Biochemist: The target is a DnaA N-terminal domain-containing protein from Clostridium carboxidivorans, and the starting design is a 65-residue minibinder.

Target sequence: MIFETEYESTIKSINKSVLNSLKDKYNNITISNWLFYIENSFLDQYNDLVISVPNDIIRMTIKDGFADTIEKLYRDKIKFDKLIIFIDPIYEEKVEEFLTAKEVRNISAKTSVDEMVDKRLQDINESIKRAANNGENETCLFLTTQNKKDKEIYDRINKYLNNKGYTLRYSIELGVLQISW

Starting binder: SEEERQAELKRLKKLAQDAKNIYENFKEQKKQSSSSEDIKELQKNIEYIEDIASDIFEKFMEIKQ

A model of the two together, with the target as the first chain:
Amino acid sequence: MIFETEYESTIKSINKSVLNSLKDKYNNITISNWLFYIENSFLDQYNDLVISVPNDIIRMTIKDGFADTIEKLYRDKIKFDKLIIFIDPIYEEKVEEFLTAKEVRNISAKTSVDEMVDKRLQDINESIKRAANNGENETCLFLTTQNKKDKEIYDRINKYLNNKGYTLRYSIELGVLQISW
Amino acid sequence: SEEERQAELKRLKKLAQDAKNIYENFKEQKKQSSSSEDIKELQKNIEYIEDIASDIFEKFMEIKQ
Repeated sequence: MIFETEYESTIKSINKSVLNSLKDKYNNITISNWLFYIENSFLDQYNDLVISVPNDIIRMTIKDGFADTIEKLYRDKIKFDKLIIFIDPIYEEKVEEFLTAKEVRNISAKTSVDEMVDKRLQDINESIKRAANNGENETCLFLTTQNKKDKEIYDRINKYLNNKGYTLRYSIELGVLQISW
Repeated sequence: SEEERQAELKRLKKLAQDAKNIYENFKEQKKQSSSSEDIKELQKNIEYIEDIASDIFEKFMEIKQ
């Protein structure tokens, strides 16, 4: 067991208490995907409360959607100057997993262009329905084109959706497809 | 400046990759979930990321023009 200061033990207890209070307000999907990062929050040398997150999507989501609630819960329990949401480099260190030749062959054998096109069209149809149900006239999805197989999939999707009356705009650099009607 | 323009394009590409990873994770969670309440919440999160993708797309295309 690693020795911890009394102060560090207190903040860990407070983090758990705040997270438990958030569990009373938000469903498990919200907690596990957006708010769980609170568990390891700490006070820094400037007496700021720091929440470490892996990227700017998470940071913006917490800041815009949850930060006021989080701050209120913490201020009931501990004094601090500012709430800071910090994009922590610790989340960027991943050991790249190298696939064996057998695993690569299994991937190749399981997927065909036809199956991948069908899967993508199902995803697109769901996205279109969601946007249309919200009264919108466009939607965006992620679609990567990095090799000849990916380009064939895109070309078939583009042809199919154009024939159905949709307008497509695609950024290969972003891997984002915009579909409008 | 051109340097600021290229830095913003690079930032938007990173943002799109991070959003894509989160989007795919939500879709996987939705596929594995049997709870209608969880599926409904995952749907909201998928829509949210689709909105973010749209914002990134428009900003990127504006700068590229």

What does the site look like?

Structural biologist: The binder's two helices lie across target helices carrying N33, W34, I57 and R130, strands carrying C140 and F142, and a loop with E173 and L174. All structures and binding effects here are computed, and none has been checked by experiment.

Biochemist: Take the starting design as the template. What do binder mutations Y48->K and F60->Y do?

Structural biologist: The modelled interface deteriorates. In helix 2, K48 still lies against target W34 and T61 but loses the tyrosine's hydrogen bond to T61, while Y60 keeps the phenylalanine's contacts with target E173 and L174. Losing the ring at 48 may matter, but the mutations aren't separated.

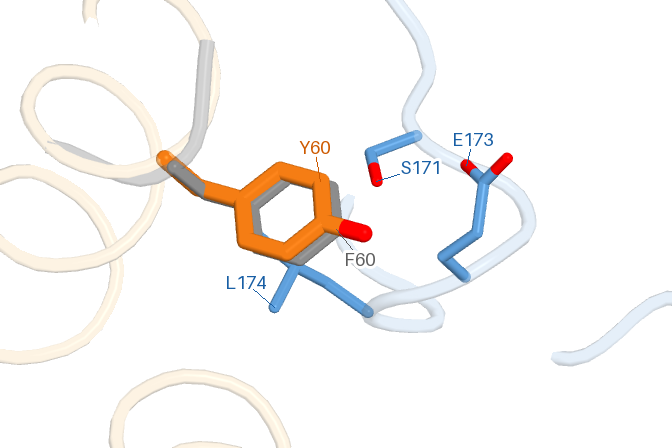
Binder mutation F60->Y near target S171, E173 and L174, with the old side chain gray, the new one orange and target residues blue. Only one of the repeated predictions is pictured each time, with dashes for its possible hydrogen bonds; a bond that most other predictions lack is treated as absent in the text.

Biochemist: What about S54->G with E58->N, both in helix 2?

Structural biologist: The modelled interface is essentially unchanged, so the template stays. G54 gives up serine's hydrogen bond to target E138 and most contact with C140. N58 keeps a hydrogen bond to target Q178, shedding both a salt bridge to R169 and a like-charge encounter with E138. Those effects may cancel.

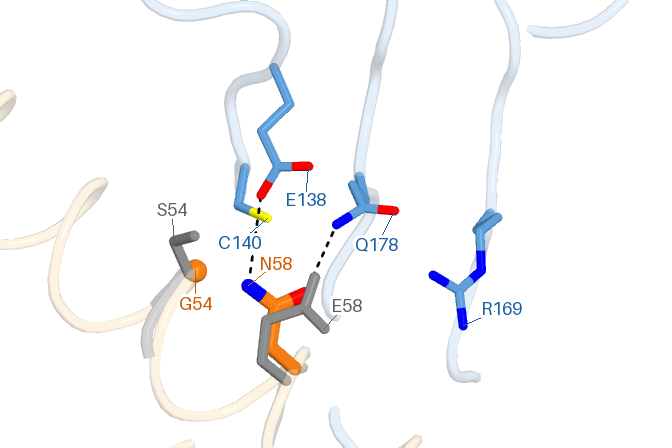
Binder mutations E58->N and S54->G beside target E138, C140, R169 and Q178.

Biochemist: And E47->D, in the same helix?

Structural biologist: The modelled interface improves, and this design becomes the template. E47 rests against target R130 and hydrogen-bonds to N134. D47 loses that bond but forms a salt bridge with R130, so the shorter side chain seems to place its charge better.

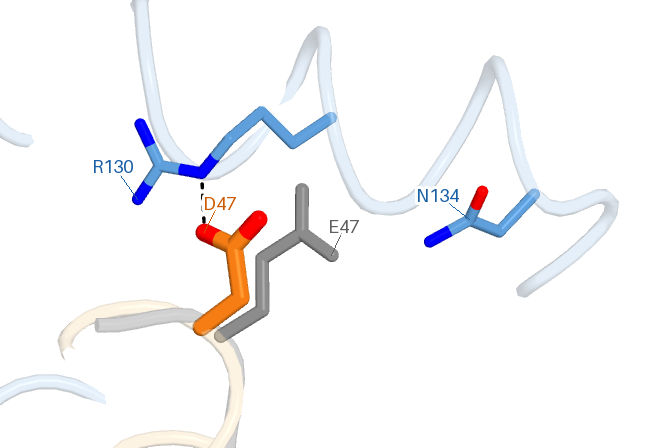
Binder mutation E47->D beside target R130 and N134.

Biochemist: Next, Y48->W together with F60->Y?

Structural biologist: Here the modelled interface deteriorates. W48 preserves the packing against target W34 and T61 and the hydrogen bond to T61, and Y60 keeps its neighbours, so these contacts offer little explanation. Elsewhere, binder K13 loses a salt bridge to target E173. Both designs with Y60 fare worse, but each also changes position 48.

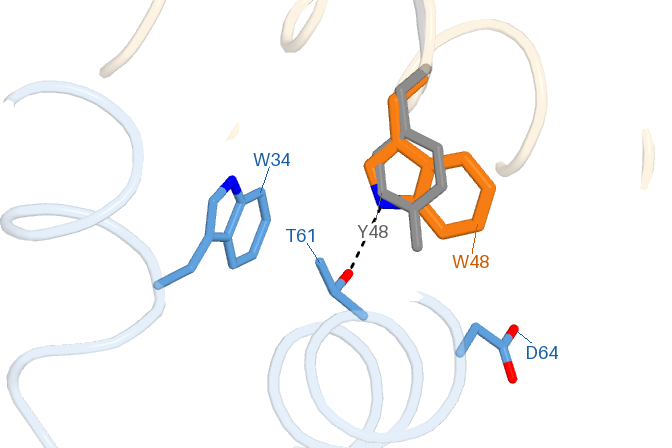
Binder mutation Y48->W among target W34, T61 and D64.

Biochemist: How does D18->S fare, over in helix 1?

Structural biologist: It makes the modelled interface deteriorate. Both residues sit against target N55, so the contacts don't reveal why. Aspartate's charge or extra reach might help there.

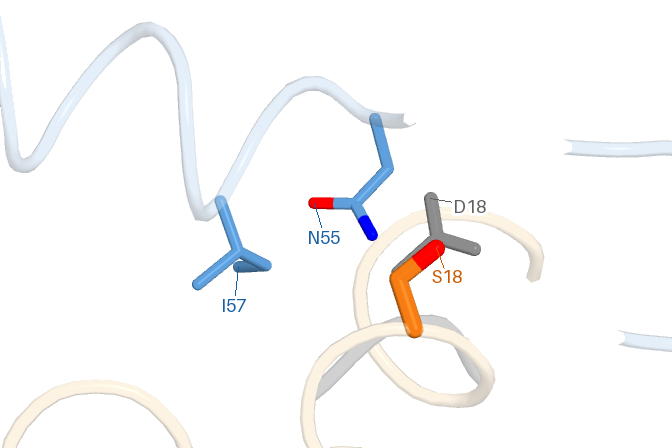
Binder mutation D18->S near target N55 and I57.

Biochemist: Suppose we combine L12->E and L15->F in that helix.

Structural biologist: The modelled interface deteriorates sharply. Position 12 only grazes target L174 either way. F15 retains leucine's contacts with target D56 and I57 and also reaches M60, so extra contact is no guarantee of a better fit. The ring may crowd this patch, or the new charge may be unwelcome.

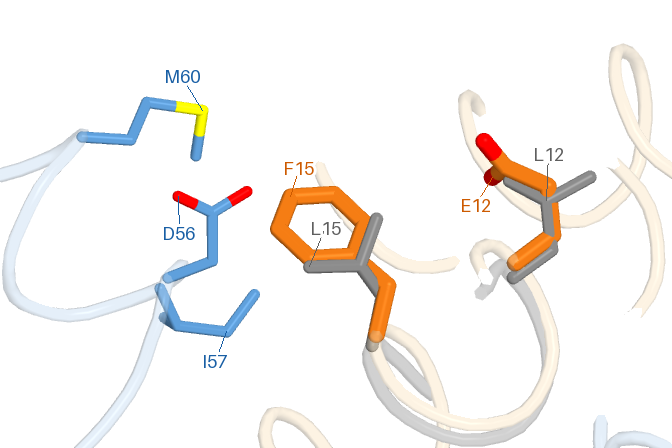
Binder mutations L15->F and L12->E, with target D56, I57 and M60.

Biochemist: Further along helix 1, what does N25->K give?

Structural biologist: A deterioration of the modelled interface. Lysine hydrogen-bonds to target N33 just as asparagine does, leaving the cause unclear. A compact, neutral amide may suit that partner better than a long, flexible cation.

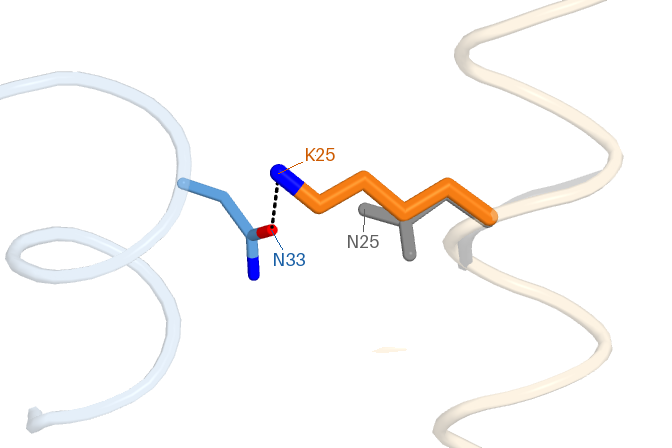
Binder mutation N25->K next to target N33.

Biochemist: And K20->G?

Structural biologist: The modelled interface holds about steady, and the template is retained. Lysine leans on target F142, which glycine hardly reaches. Meanwhile binder I49 gains contact with F142 and binder E24 pairs with target R120, although some hydrogen bonds disappear. The lysine appears dispensable.

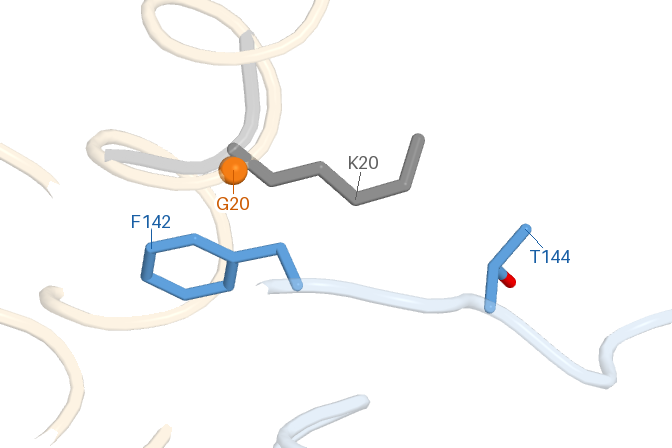
Binder mutation K20->G near target F142 and T144.

Biochemist: What happens with Q29->E and K30->R, toward the end of helix 1?

Structural biologist: With that pair, the modelled interface deteriorates. E29 keeps glutamine's hydrogen bond to target N33, though binder N25 loses its own. K30 has a salt bridge with target E126, whereas R30 lacks it and sits near target R130. Exchanging attraction for repulsion is a plausible cost, but E29 may contribute.

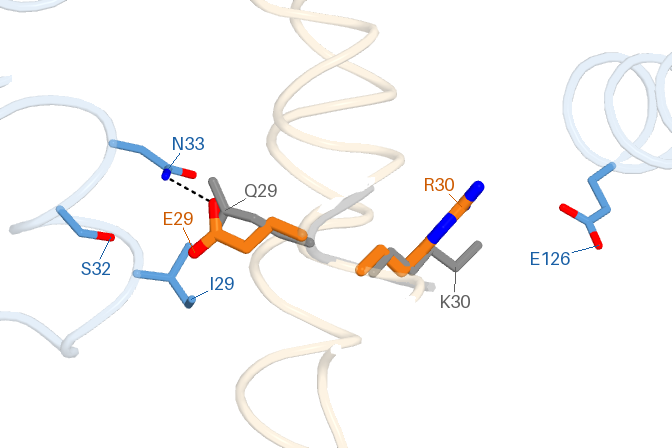
Binder mutations Q29->E and K30->R, with target I29, S32, N33 and E126.

Biochemist: Now one in each helix, K20->L and I49->E?

Structural biologist: The modelled interface deteriorates severely. L20 lies against target F142 as lysine does. I49 lightly touches target W34, I57 and F142, while E49 only skims F142. A carboxylate among those hydrophobic groups is probably costly, although leucine's share is unknown.

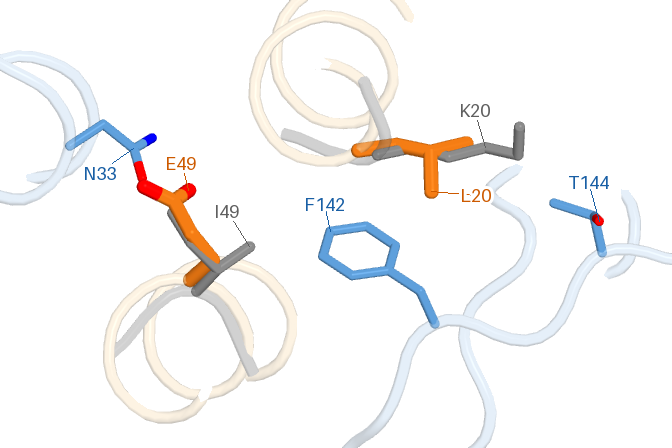
Binder mutations K20->L and I49->E near target N33, F142 and T144, with the old binder overlaid on the new pose.

Biochemist: How about Y48->S with S54->V?

Structural biologist: The deterioration of the modelled interface is large. Tyrosine's packing against target W34 and T61 and its hydrogen bond both vanish, as S48 makes no lasting contact. V54 extends serine's contact with target C140 to E138 and T139. I suspect the missing ring, but valine, a poor helix former, could also hurt.

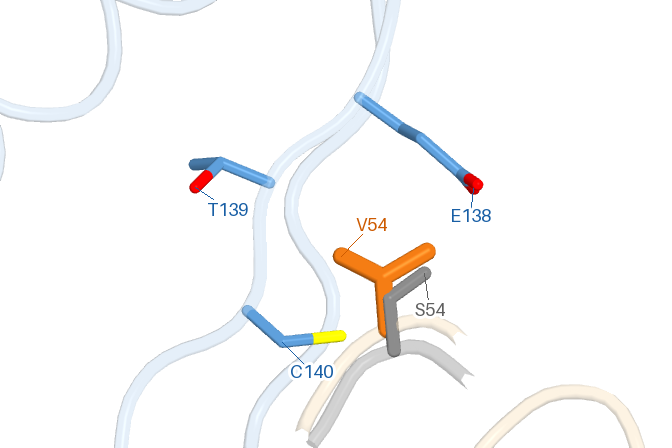
Binder mutation S54->V against target E138, T139 and C140.

Biochemist: What of K13->R and K31->E, at opposite ends of helix 1?

Structural biologist: They improve the modelled interface, and both join D47 in the template. R13 keeps lysine's salt bridge with target E173, with less packing. K31 has no stable partner, whereas E31 forms a salt bridge with target K119. That charge match is an appealing explanation, though neither mutation is seen alone.

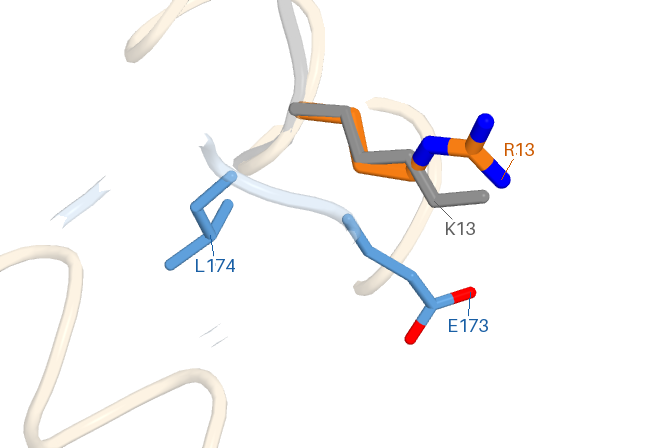
Binder mutation K13->R beside target E173 and L174.

Biochemist: And Y23->D, in the middle of that helix?

Structural biologist: The modelled interface deteriorates greatly. Aspartate still touches target F142, but it puts a small, charged group where tyrosine offers an aromatic face. This hydrophobic strand surface probably needs broader, less polar cover.

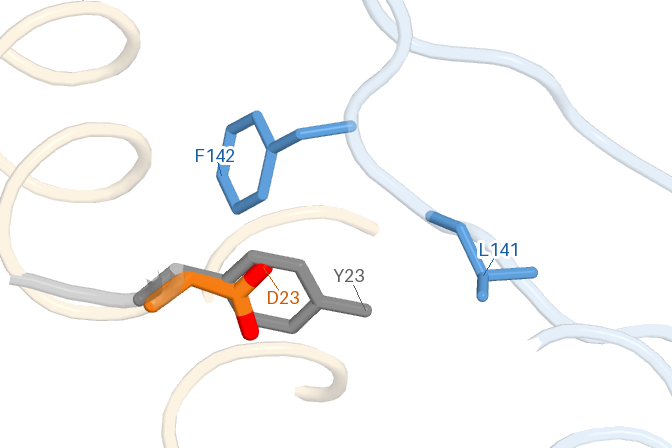
Binder mutation Y23->D near target L141 and F142.

Biochemist: What comes of E24->S in helix 1 with I46->V in helix 2?

Structural biologist: Again the modelled interface deteriorates. Serine loses glutamate's glancing contact with target R120, and neither residue at 46 consistently touches the target. Such small contact changes explain little, though weaker charge attraction or poorer packing within the binder is possible.

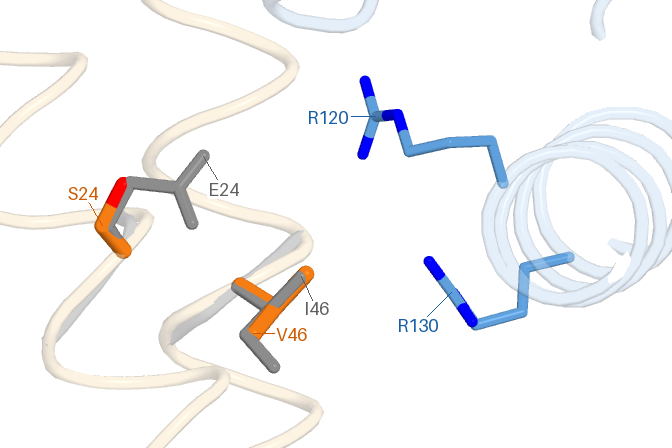
Binder mutations E24->S and I46->V, with target R120 and R130.

Biochemist: What does A19->G do?

Structural biologist: It causes a steep deterioration of the modelled interface. Alanine's methyl group, on helix 1, nestles against target I57 and F142, and glycine scarcely contacts either. That likely leaves a gap in the hydrophobic centre and may also loosen the helix.

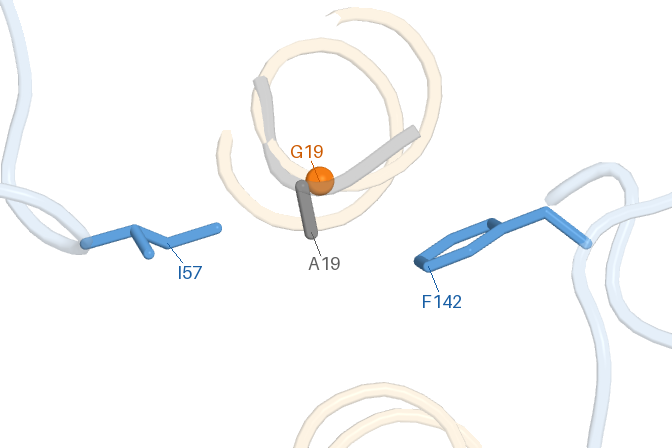
Binder mutation A19->G beside target I57 and F142.

Biochemist: And Q29->S on its own?

Structural biologist: The modelled interface deteriorates substantially. Glutamine hydrogen-bonds to target N33, while serine finds no regular partner, and binder N25 loses its bond to N33 too. Glutamine's reach seems to support this small polar network.

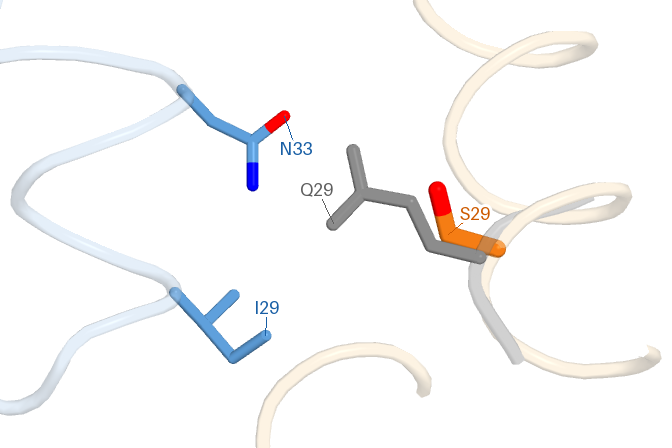
Binder mutation Q29->S near target I29 and N33.

Biochemist: Then L12->N in helix 1 with L42->W in helix 2?

Structural biologist: This design's modelled interface deteriorates. N12, like leucine, just brushes target L174. W42 keeps leucine's contact with target I29 and also presses on N33, where binder N45 gains a hydrogen bond but N25 and Q29 lose theirs. The bulky ring may disturb that network, though N12 can't be excluded.

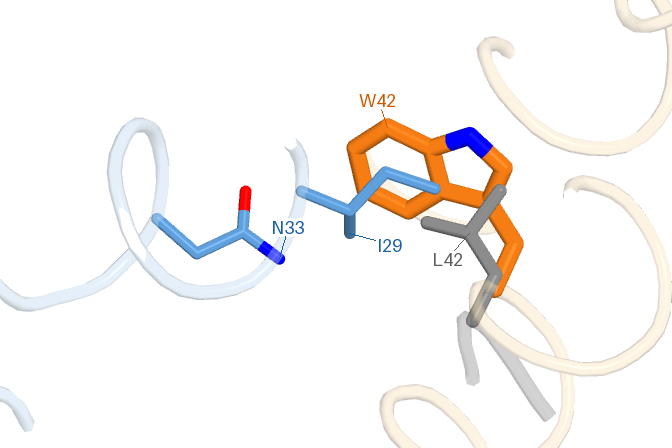
Binder mutation L42->W against target I29 and N33.

Biochemist: What about K20->G paired with Y23->W?

Structural biologist: The modelled interface improves, making this the template. G20 gives up most of lysine's contact with target F142 and T144. Where tyrosine rests on F142, W23 spreads over target D123, L141 and F142, and binder K27 gains a salt bridge to target E126. Since K20->G alone is neutral on an earlier template, the larger ring probably drives the gain, perhaps using room that glycine frees.

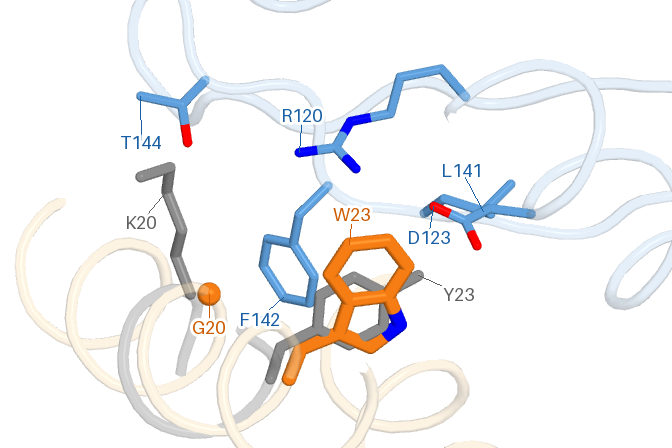
Binder mutations Y23->W and K20->G among target R120, D123, L141, F142 and T144.

Biochemist: Which design is best overall?

Structural biologist: That one, carrying K13->R, K20->G, Y23->W, K31->E and E47->D. Its modelled interface is greatly improved over the start and is predicted with confidence.

Final binder: SEEERQAELKRLRKLAQDAGNIWENFKEQKEQSSSSEDIKELQKNIDYIEDIASDIFEKFMEIKQ

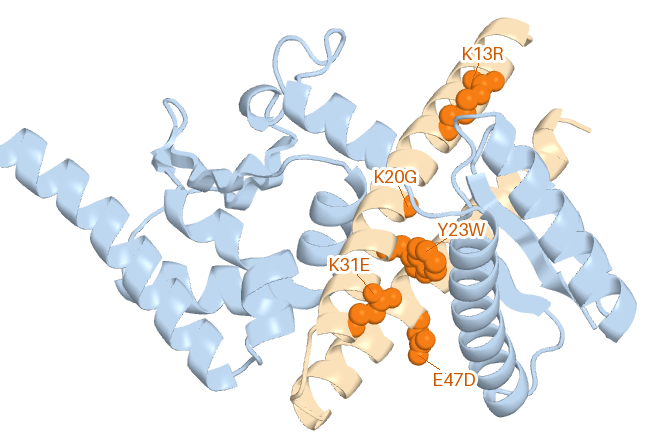
The whole final complex, with the target pale blue, the binder pale orange and side chains that differ from the start as orange spheres.

Biochemist: So what does this target want from a binder?

Structural biologist: The predictions favor close hydrophobic cover of target W34, I57, L141 and F142. That means alanine at binder position 19 and a large aromatic at 23, and probably L15, Y48 and I49, whose evidence comes from paired mutations. Binder F26 and F57 also pack against the target, but are never varied.

Around that centre, they favor the neutral amides N25 and Q29 facing target N33, and aspartate over serine at binder position 18. They also favor matched charges: binder D47 with target R130 and, less certainly, binder E31 with target K119, K30 with target E126 and R13 with target E173.

They argue against removing the methyl at 19, shortening Q29 or putting an acid at 23, and more tentatively against an acid at 49 or bulky rings at 15 and 42.